Nanobody design against a DUF1699 family protein

The site on this DUF1699 family protein from Methanosarcinaceae posed a mixed chemical problem. Its helices presented aromatic and aliphatic side chains alongside basic ones, while the adjoining loops offered prolines, asparagines, a glutamate and exposed backbone. A binder had to cover the nonpolar surface while finding partners for the polar groups it took out of water.

Target sequence: MKIRVVSSRDEIPKIDPNENVIHFAFRPSNKDIFSLVKRCPNVEVIQIPSSYRSTLSKSIEMFLDMQNIKLIEGDVWGHR

Starting nanobody (VHH): EVQLVESGGGLVQAGGSLRLSCVASGISLSLNLLAWYRQPPGNERDWVATITILGTNYADSVKGRFTVSRDNAKNTLYLQMNSLEPEDTATYYCWDNKNRIWGQGTLVTVSS

Here is the predicted structure of the unmutated complex.
Amino acid sequence: MKIRVVSSRDEIPKIDPNENVIHFAFRPSNKDIFSLVKRCPNVEVIQIPSSYRSTLSKSIEMFLDMQNIKLIEGDVWGHR
Amino acid sequence: EVQLVESGGGLVQAGGSLRLSCVASGISLSLNLLAWYRQPPGNERDWVATITILGTNYADSVKGRFTVSRDNAKNTLYLQMNSLEPEDTATYYCWDNKNRIWGQGTLVTVSS
Repeated sequence: MKIRVVSSRDEIPKIDPNENVIHFAFRPSNKDIFSLVKRCPNVEVIQIPSSYRSTLSKSIEMFLDMQNIKLIEGDVWGHR
Repeated sequence: EVQLVESGGGLVQAGGSLRLSCVASGISLSLNLLAWYRQPPGNERDWVATITILGTNYADSVKGRFTVSRDNAKNTLYLQMNSLEPEDTATYYCWDNKNRIWGQGTLVTVSS
């Protein structure tokens, strides 16, 4: 399945809104997550490196869960 | 049965306005991430607008002309379209991300 790797917050307004699987290759803030979801309203999965998981706010986790958007940990092979 | 049904499409002259509705049955739209997409003749679906509990976002091509809103009491998503242009001609679809369903579409034709 195709994964869209997002390397900076400046990329968020430029992402193809039809992307379903997003990997953050930078540490996203709550605002970055909300902007991504508003830009890509059919997103299914958001992946982040494990090192970012413990600092995510509970409110972001609840928001994504409420929308049935999966938040997972992992690295993306071959991304740039 | 879960359904989204769009209505309000039709033929309109350039510069005109239309209001689209998307009524849900079998599910609640409250708190859901919802969107409008459109499919111009012979083209892929393009994103138009998103509404969430935390705000809205619009495609650059419609910003300032279109407004997305919802009425939770009526279980309805709206798209107000003003200053319509011929390039807005498309079948418009609503999308509910929580339930992963599309409406069946309503055709908007903007004549020059």

All structures and effects on binding were computed predictions, and none was measured. Numbering runs sequentially along each chain and follows no antibody scheme.

At the start, binder Leu33, Ala35, Tyr37, Trp47, Thr50 and Asn97 surrounded target Pro41. Binder Ile53 and Leu54 in CDR2 met target Phe63 and Phe34, respectively, and CDR3 lay along the target loop from Pro41 to Glu44. Each step mutated the best design so far, called the template, and was compared with it.

Step 1. Per the prediction, N32Y appeared to compromise binding severely. Binder Asn32 in CDR1 had only grazed target Gln67, yet the tyrosine variant could not be placed reliably on the target. So light a contact did not explain the loss, though a large ring may have crowded the loop. The template stayed unchanged.

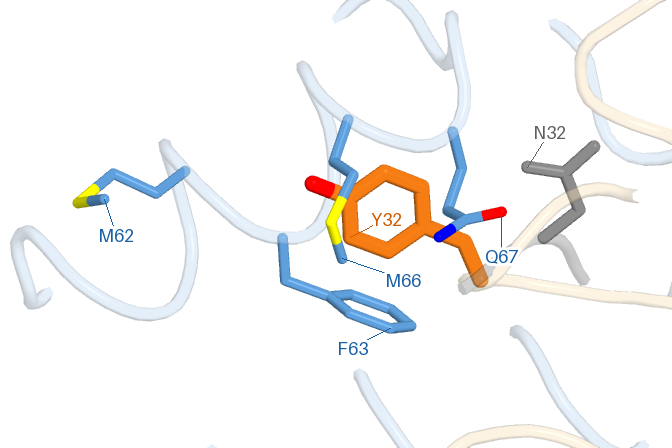
N32Y is shown with the old side chain in gray, the new one in orange, and target Met62, Phe63, Met66 and Gln67 in blue. These views use one predicted model apiece and draw its polar contacts as dashes; some don't hold up in repeat predictions, and the text doesn't count them.

Step 2. When L54F was introduced into CDR2, binding was predicted to improve. Leucine had rested against target Phe34 alone, whereas phenylalanine reached both Phe34 and Phe63. The broader ring probably covered this aromatic patch more completely, and the variant became the template.

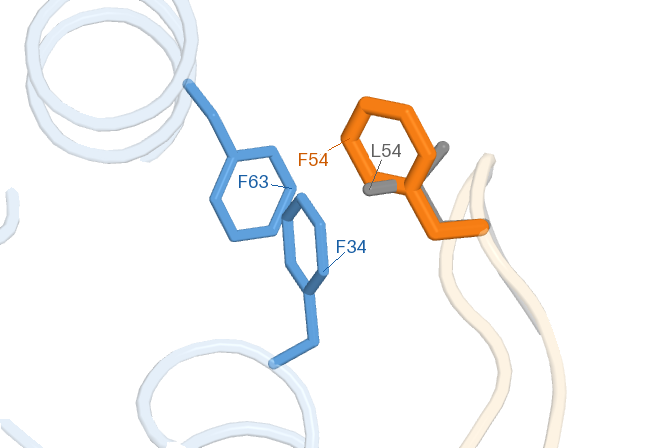
L54F is shown beside target Phe34 and Phe63.

Step 3. As far as modelled binding went, N57D in CDR2 was detrimental. Both side chains lay against target Lys38, and aspartate gained no salt bridge despite the opposite charges. The contacts left the decline unexplained, although partly desolvating an unpaired carboxylate could have been costly. Asn57 was kept.

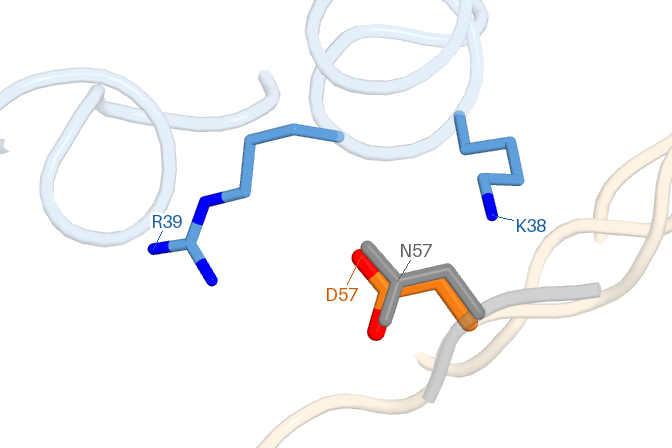
N57D is shown near target Lys38 and Arg39.

Step 4. The G55H/R100G variant was assessed next, and its computed binding was far weaker than the template's. Binder Gly55 in CDR2 had brushed target Lys38, while Arg100 in CDR3 had formed a salt bridge with target Glu44 and a hydrogen bond to the Asn42 backbone. No dependable complex emerged. Losing the charge pair was a plausible cause, but so was replacing a flexible glycine, and both mutations were dropped.

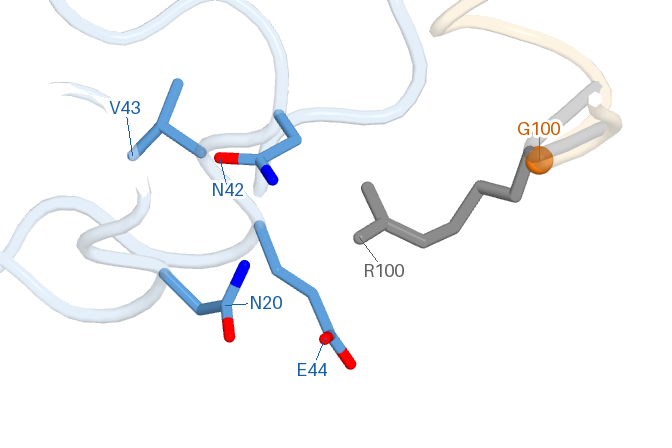
R100G is shown with target Asn20, Asn42, Val43 and Glu44.

Step 5. In the calculations, L33N/A35Y appeared to impair binding greatly. Both CDR1 residues had touched target Pro41, and Leu33 had also contacted target Val37 and Gln67. The variant's placement was uncertain. An amide may have suited this largely nonpolar spot poorly, or tyrosine may have overfilled the alanine's space. Neither was retained.

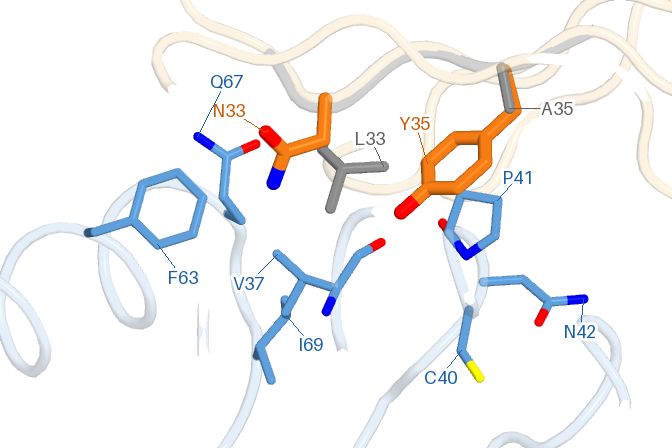
L33N/A35Y is shown among target residues including Val37, Pro41 and Gln67.

Step 6. With L31N/N57A in the binder, binding was expected to strengthen. In CDR1, position 31 gave up its contact with target Met66 but kept its backbone hydrogen bond to Gln67. In CDR2, alanine still lay against target Lys38. No new contact accounted for the gain, and neither mutation could be credited alone. Both entered the template.

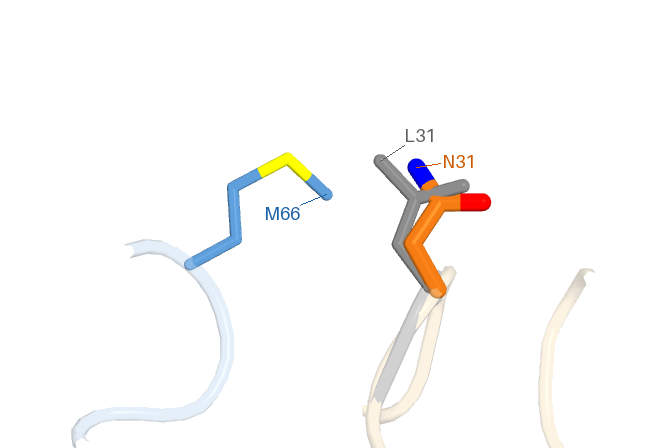
L31N is shown next to target Met66.

Step 7. For predicted binding, W95R in CDR3 was highly detrimental. The tryptophan had packed against target Asn42 and hydrogen-bonded to both that residue and the Pro41 backbone. With arginine, no clear binding mode was found. A flexible, charged chain apparently could not replace the rigid indole in this template, which kept Trp95.

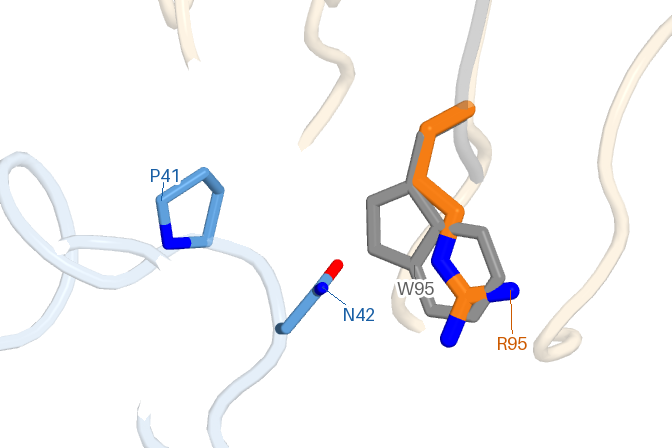
W95R is shown beside target Pro41 and Asn42.

Step 8. The next variant carried F54S, and its modelled binding fell far below the template's. Binder Phe54 had spanned target Phe34 and Phe63, and the serine variant had no reliable position on the target. A small hydroxyl side chain presumably left both rings uncovered. Phe54 stayed.

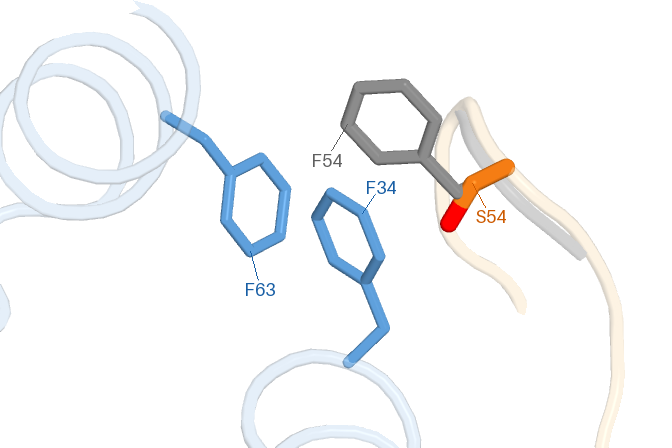
F54S is shown with target Phe34 and Phe63.

Step 9. According to the prediction, L33I/F54S appeared to weaken binding sharply. Binder Leu33 had contacted target Val37, Pro41 and Gln67, and Phe54 the aromatic pair, but the variant's contacts could not be assigned. Because F54S had caused a large loss by itself, this said little about isoleucine beyond its failure to compensate. The pair was discarded.

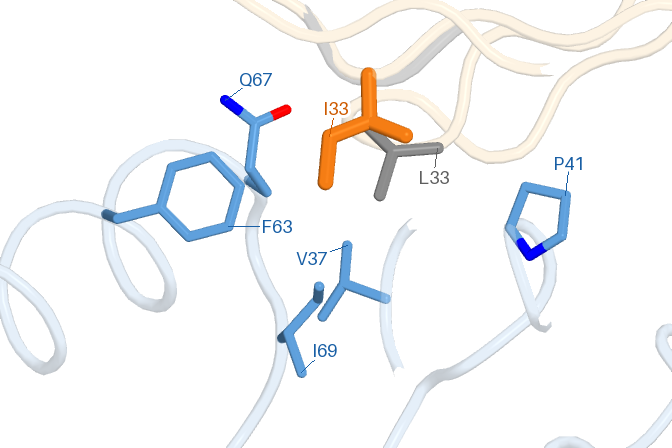
L33I is shown among target Val37, Pro41, Phe63, Gln67 and Ile69.

Step 10. Once G55L/K98Y was introduced, binding was predicted to weaken greatly. Binder Lys98 in CDR3 had lain against target Met66 and Gln67, with its backbone hydrogen-bonded to Asn68, while Gly55 had scarcely reached target Lys38. The resulting complex was poorly defined. Leucine may have strained the CDR2 loop, or tyrosine may have fitted less well than the pliable lysine. The template stood.

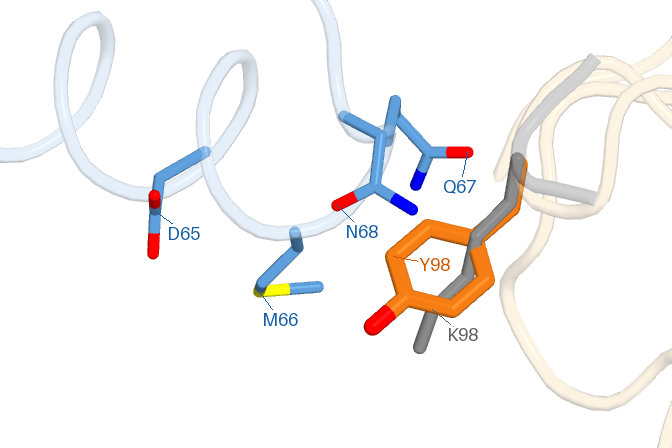
K98Y is shown alongside target Asp65, Met66, Gln67 and Asn68.

Step 11. In terms of computed binding, F54W was detrimental. Tryptophan kept the contacts with target Phe34 and Phe63 and added Ile60, so lost contacts were not the explanation. Taken with leucine and serine, it suggested that the shape of a phenyl ring mattered more than sheer size. Phe54 was retained.

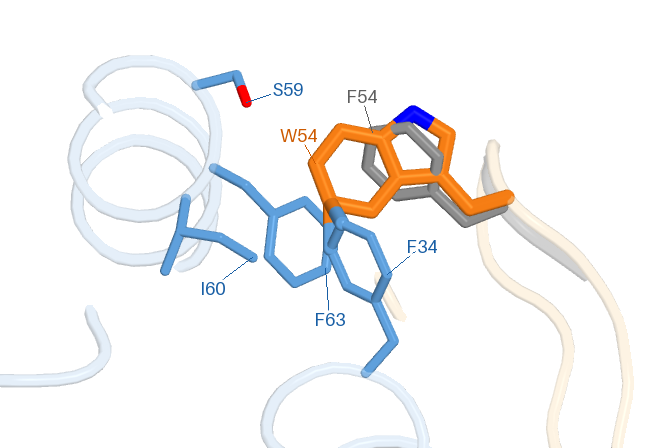
F54W is shown with target Phe34, Ser59, Ile60 and Phe63.

Step 12. Assessment of N32T/T52N put its predicted binding far below the template's. Binder Asn32 and Thr52, in CDR1 and CDR2, had made only glancing contact with target Gln67 and Lys38, respectively, yet the variant yielded no trustworthy complex. The contacts offered no explanation, though either residue might have supported the shape of its loop. Neither mutation was kept.

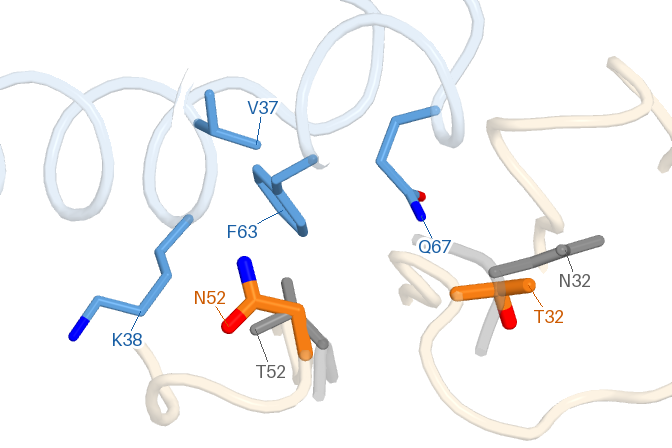
N32T/T52N is shown near target Val37, Lys38, Phe63 and Gln67.

Step 13. Per the calculations, L33I/W95R appeared to boost binding. Binder Ile33 preserved leucine's contacts with target Val37, Pro41 and Gln67 and also reached Phe63. Arg95 kept only the hydrogen bond to target Asn42. Elsewhere, binder Asn97 and Lys98 gained hydrogen bonds to the target backbone at Pro41 and Met66, respectively. W95R alone had fared very badly on this same template, so isoleucine evidently changed how arginine was accommodated, perhaps by reseating the binder. Whether arginine itself helped remained open, since L33I was not tried alone. The pair was carried forward.

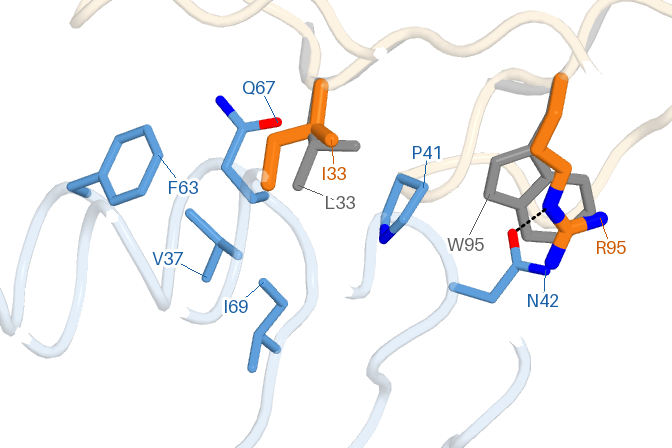
L33I/W95R is shown with target Val37, Pro41, Asn42, Phe63, Gln67 and Ile69.

Step 14. When T50D/R95L was introduced, binding was expected to drop steeply. Binder Thr50 in CDR2 had packed against target Lys38 and Pro41 and hydrogen-bonded to the Lys38 backbone, while Arg95 had bonded to target Asn42. No convincing arrangement remained. Neither a carboxylate nor a leucine side chain can donate a hydrogen bond, so either change could have been responsible. Both were rejected.

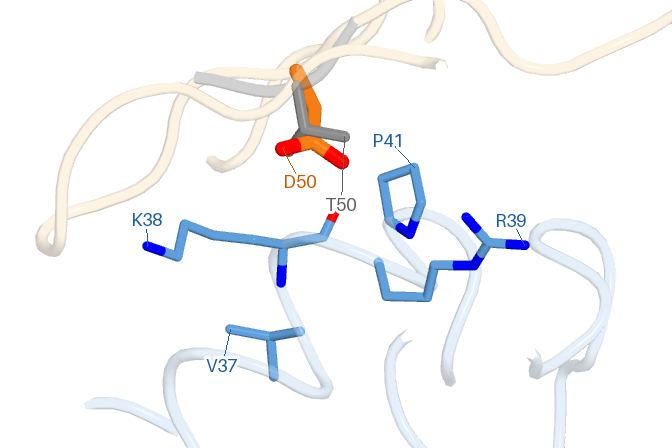
T50D is shown beside target Val37, Lys38, Arg39 and Pro41.

Step 15. As far as predicted binding went, A35F/N97A was very harmful. Binder Ala35 had touched target Pro41, and Asn97 in CDR3 had hydrogen-bonded to the backbone of target Pro41 and Val43. The variant could not be positioned with confidence. Crowding by the ring and loss of the amide were both plausible causes, and the template was left as it was.

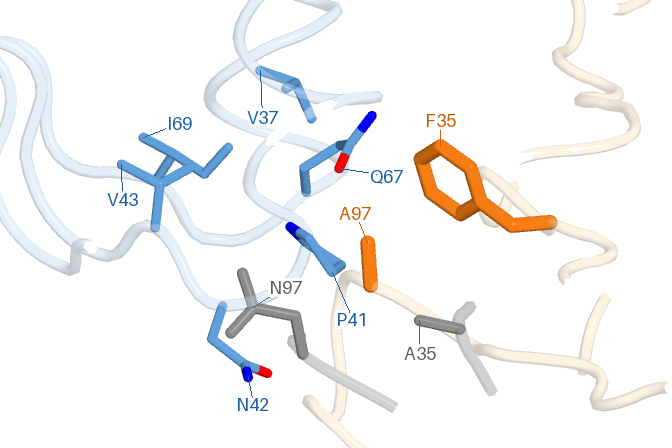
A35F/N97A is shown among target residues including Pro41, Asn42 and Val43.

Step 16. For the T52W/N97Y variant, computed binding was much weaker than the template's. Large aromatics replaced binder Thr52, at the fringe of target Lys38, and Asn97, against target Pro41 and Asn42, leaving the interface unresolved. Either ring may have been too bulky, and tyrosine probably could not reproduce the amide's hydrogen bonds. Neither was adopted.

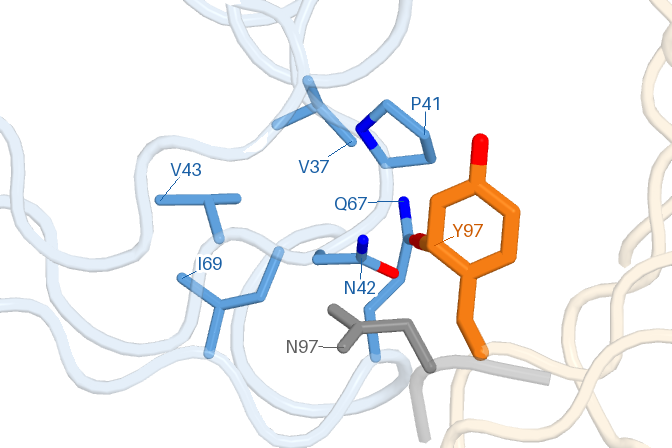
N97Y is shown with target residues including Pro41, Asn42 and Val43.

Step 17. By prediction, N97I appeared to compromise binding severely. Isoleucine offered no side-chain partner for the backbone of target Pro41 and Val43, and no reliable complex was obtained. This single mutation pointed to the amide's hydrogen bonds as important, consistent with the pairs containing alanine or tyrosine there. Asn97 remained.

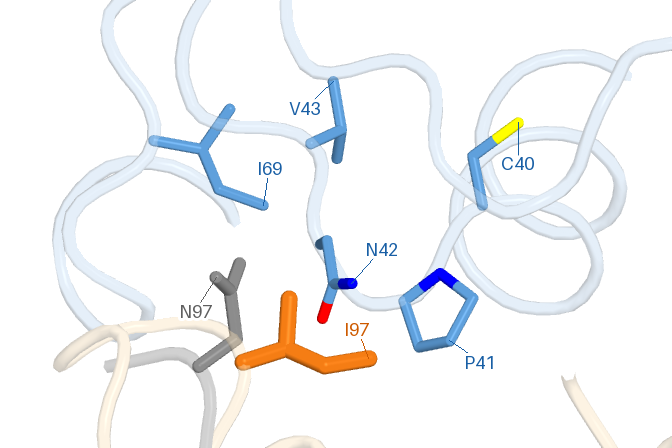
N97I is shown beside target Cys40, Pro41, Asn42, Val43 and Ile69.

The best design was the template from step 13, carrying L31N/L33I/L54F/N57A/W95R. It was predicted to bind far better than the starting nanobody, with a confidently modelled interface.

Final sequence: EVQLVESGGGLVQAGGSLRLSCVASGISLSNNILAWYRQPPGNERDWVATITIFGTAYADSVKGRFTVSRDNAKNTLYLQMNSLEPEDTATYYCRDNKNRIWGQGTLVTVSS

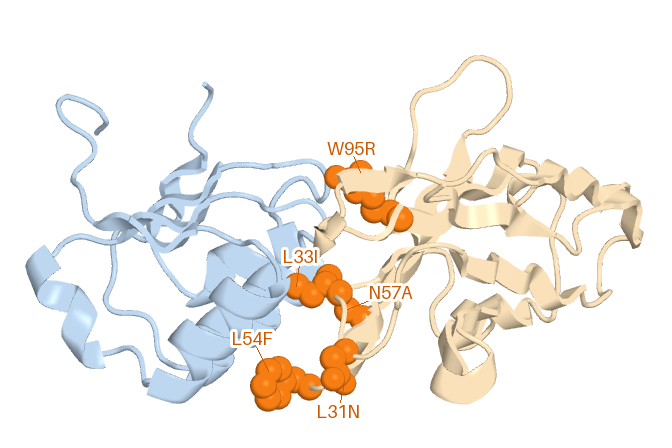
The whole final complex is shown with the target in pale blue, the binder in pale orange, and side chains that differ from the start as orange spheres.

Overall, the predictions favored closely fitted nonpolar side chains on the target's helices and well-placed hydrogen bonds along its loops. The clearest preferences were phenylalanine at binder position 54, across target Phe34 and Phe63, and asparagine at 97, facing the backbone of target Pro41 and Val43. Around Pro41, the favored binder had an aliphatic residue at 33, a small one at 35 and threonine at 50, supported by the unvaried framework residues Tyr37 and Trp47. Position 95 held a hydrogen-bond donor for target Asn42, with arginine favored only alongside Ile33. Binder Lys98 against target Met66 and Gln67, and Arg100 paired with target Glu44, also seemed worth preserving, though they, like positions 35 and 50, were changed only in double mutants.

The predictions disfavored serine or tryptophan at binder position 54, aspartate at 57, isoleucine at 97 and tyrosine at 32. Every pair that put an aromatic at 35 or altered Thr52 or Gly55 also fared badly, so a light contact was no assurance that a position was free to change.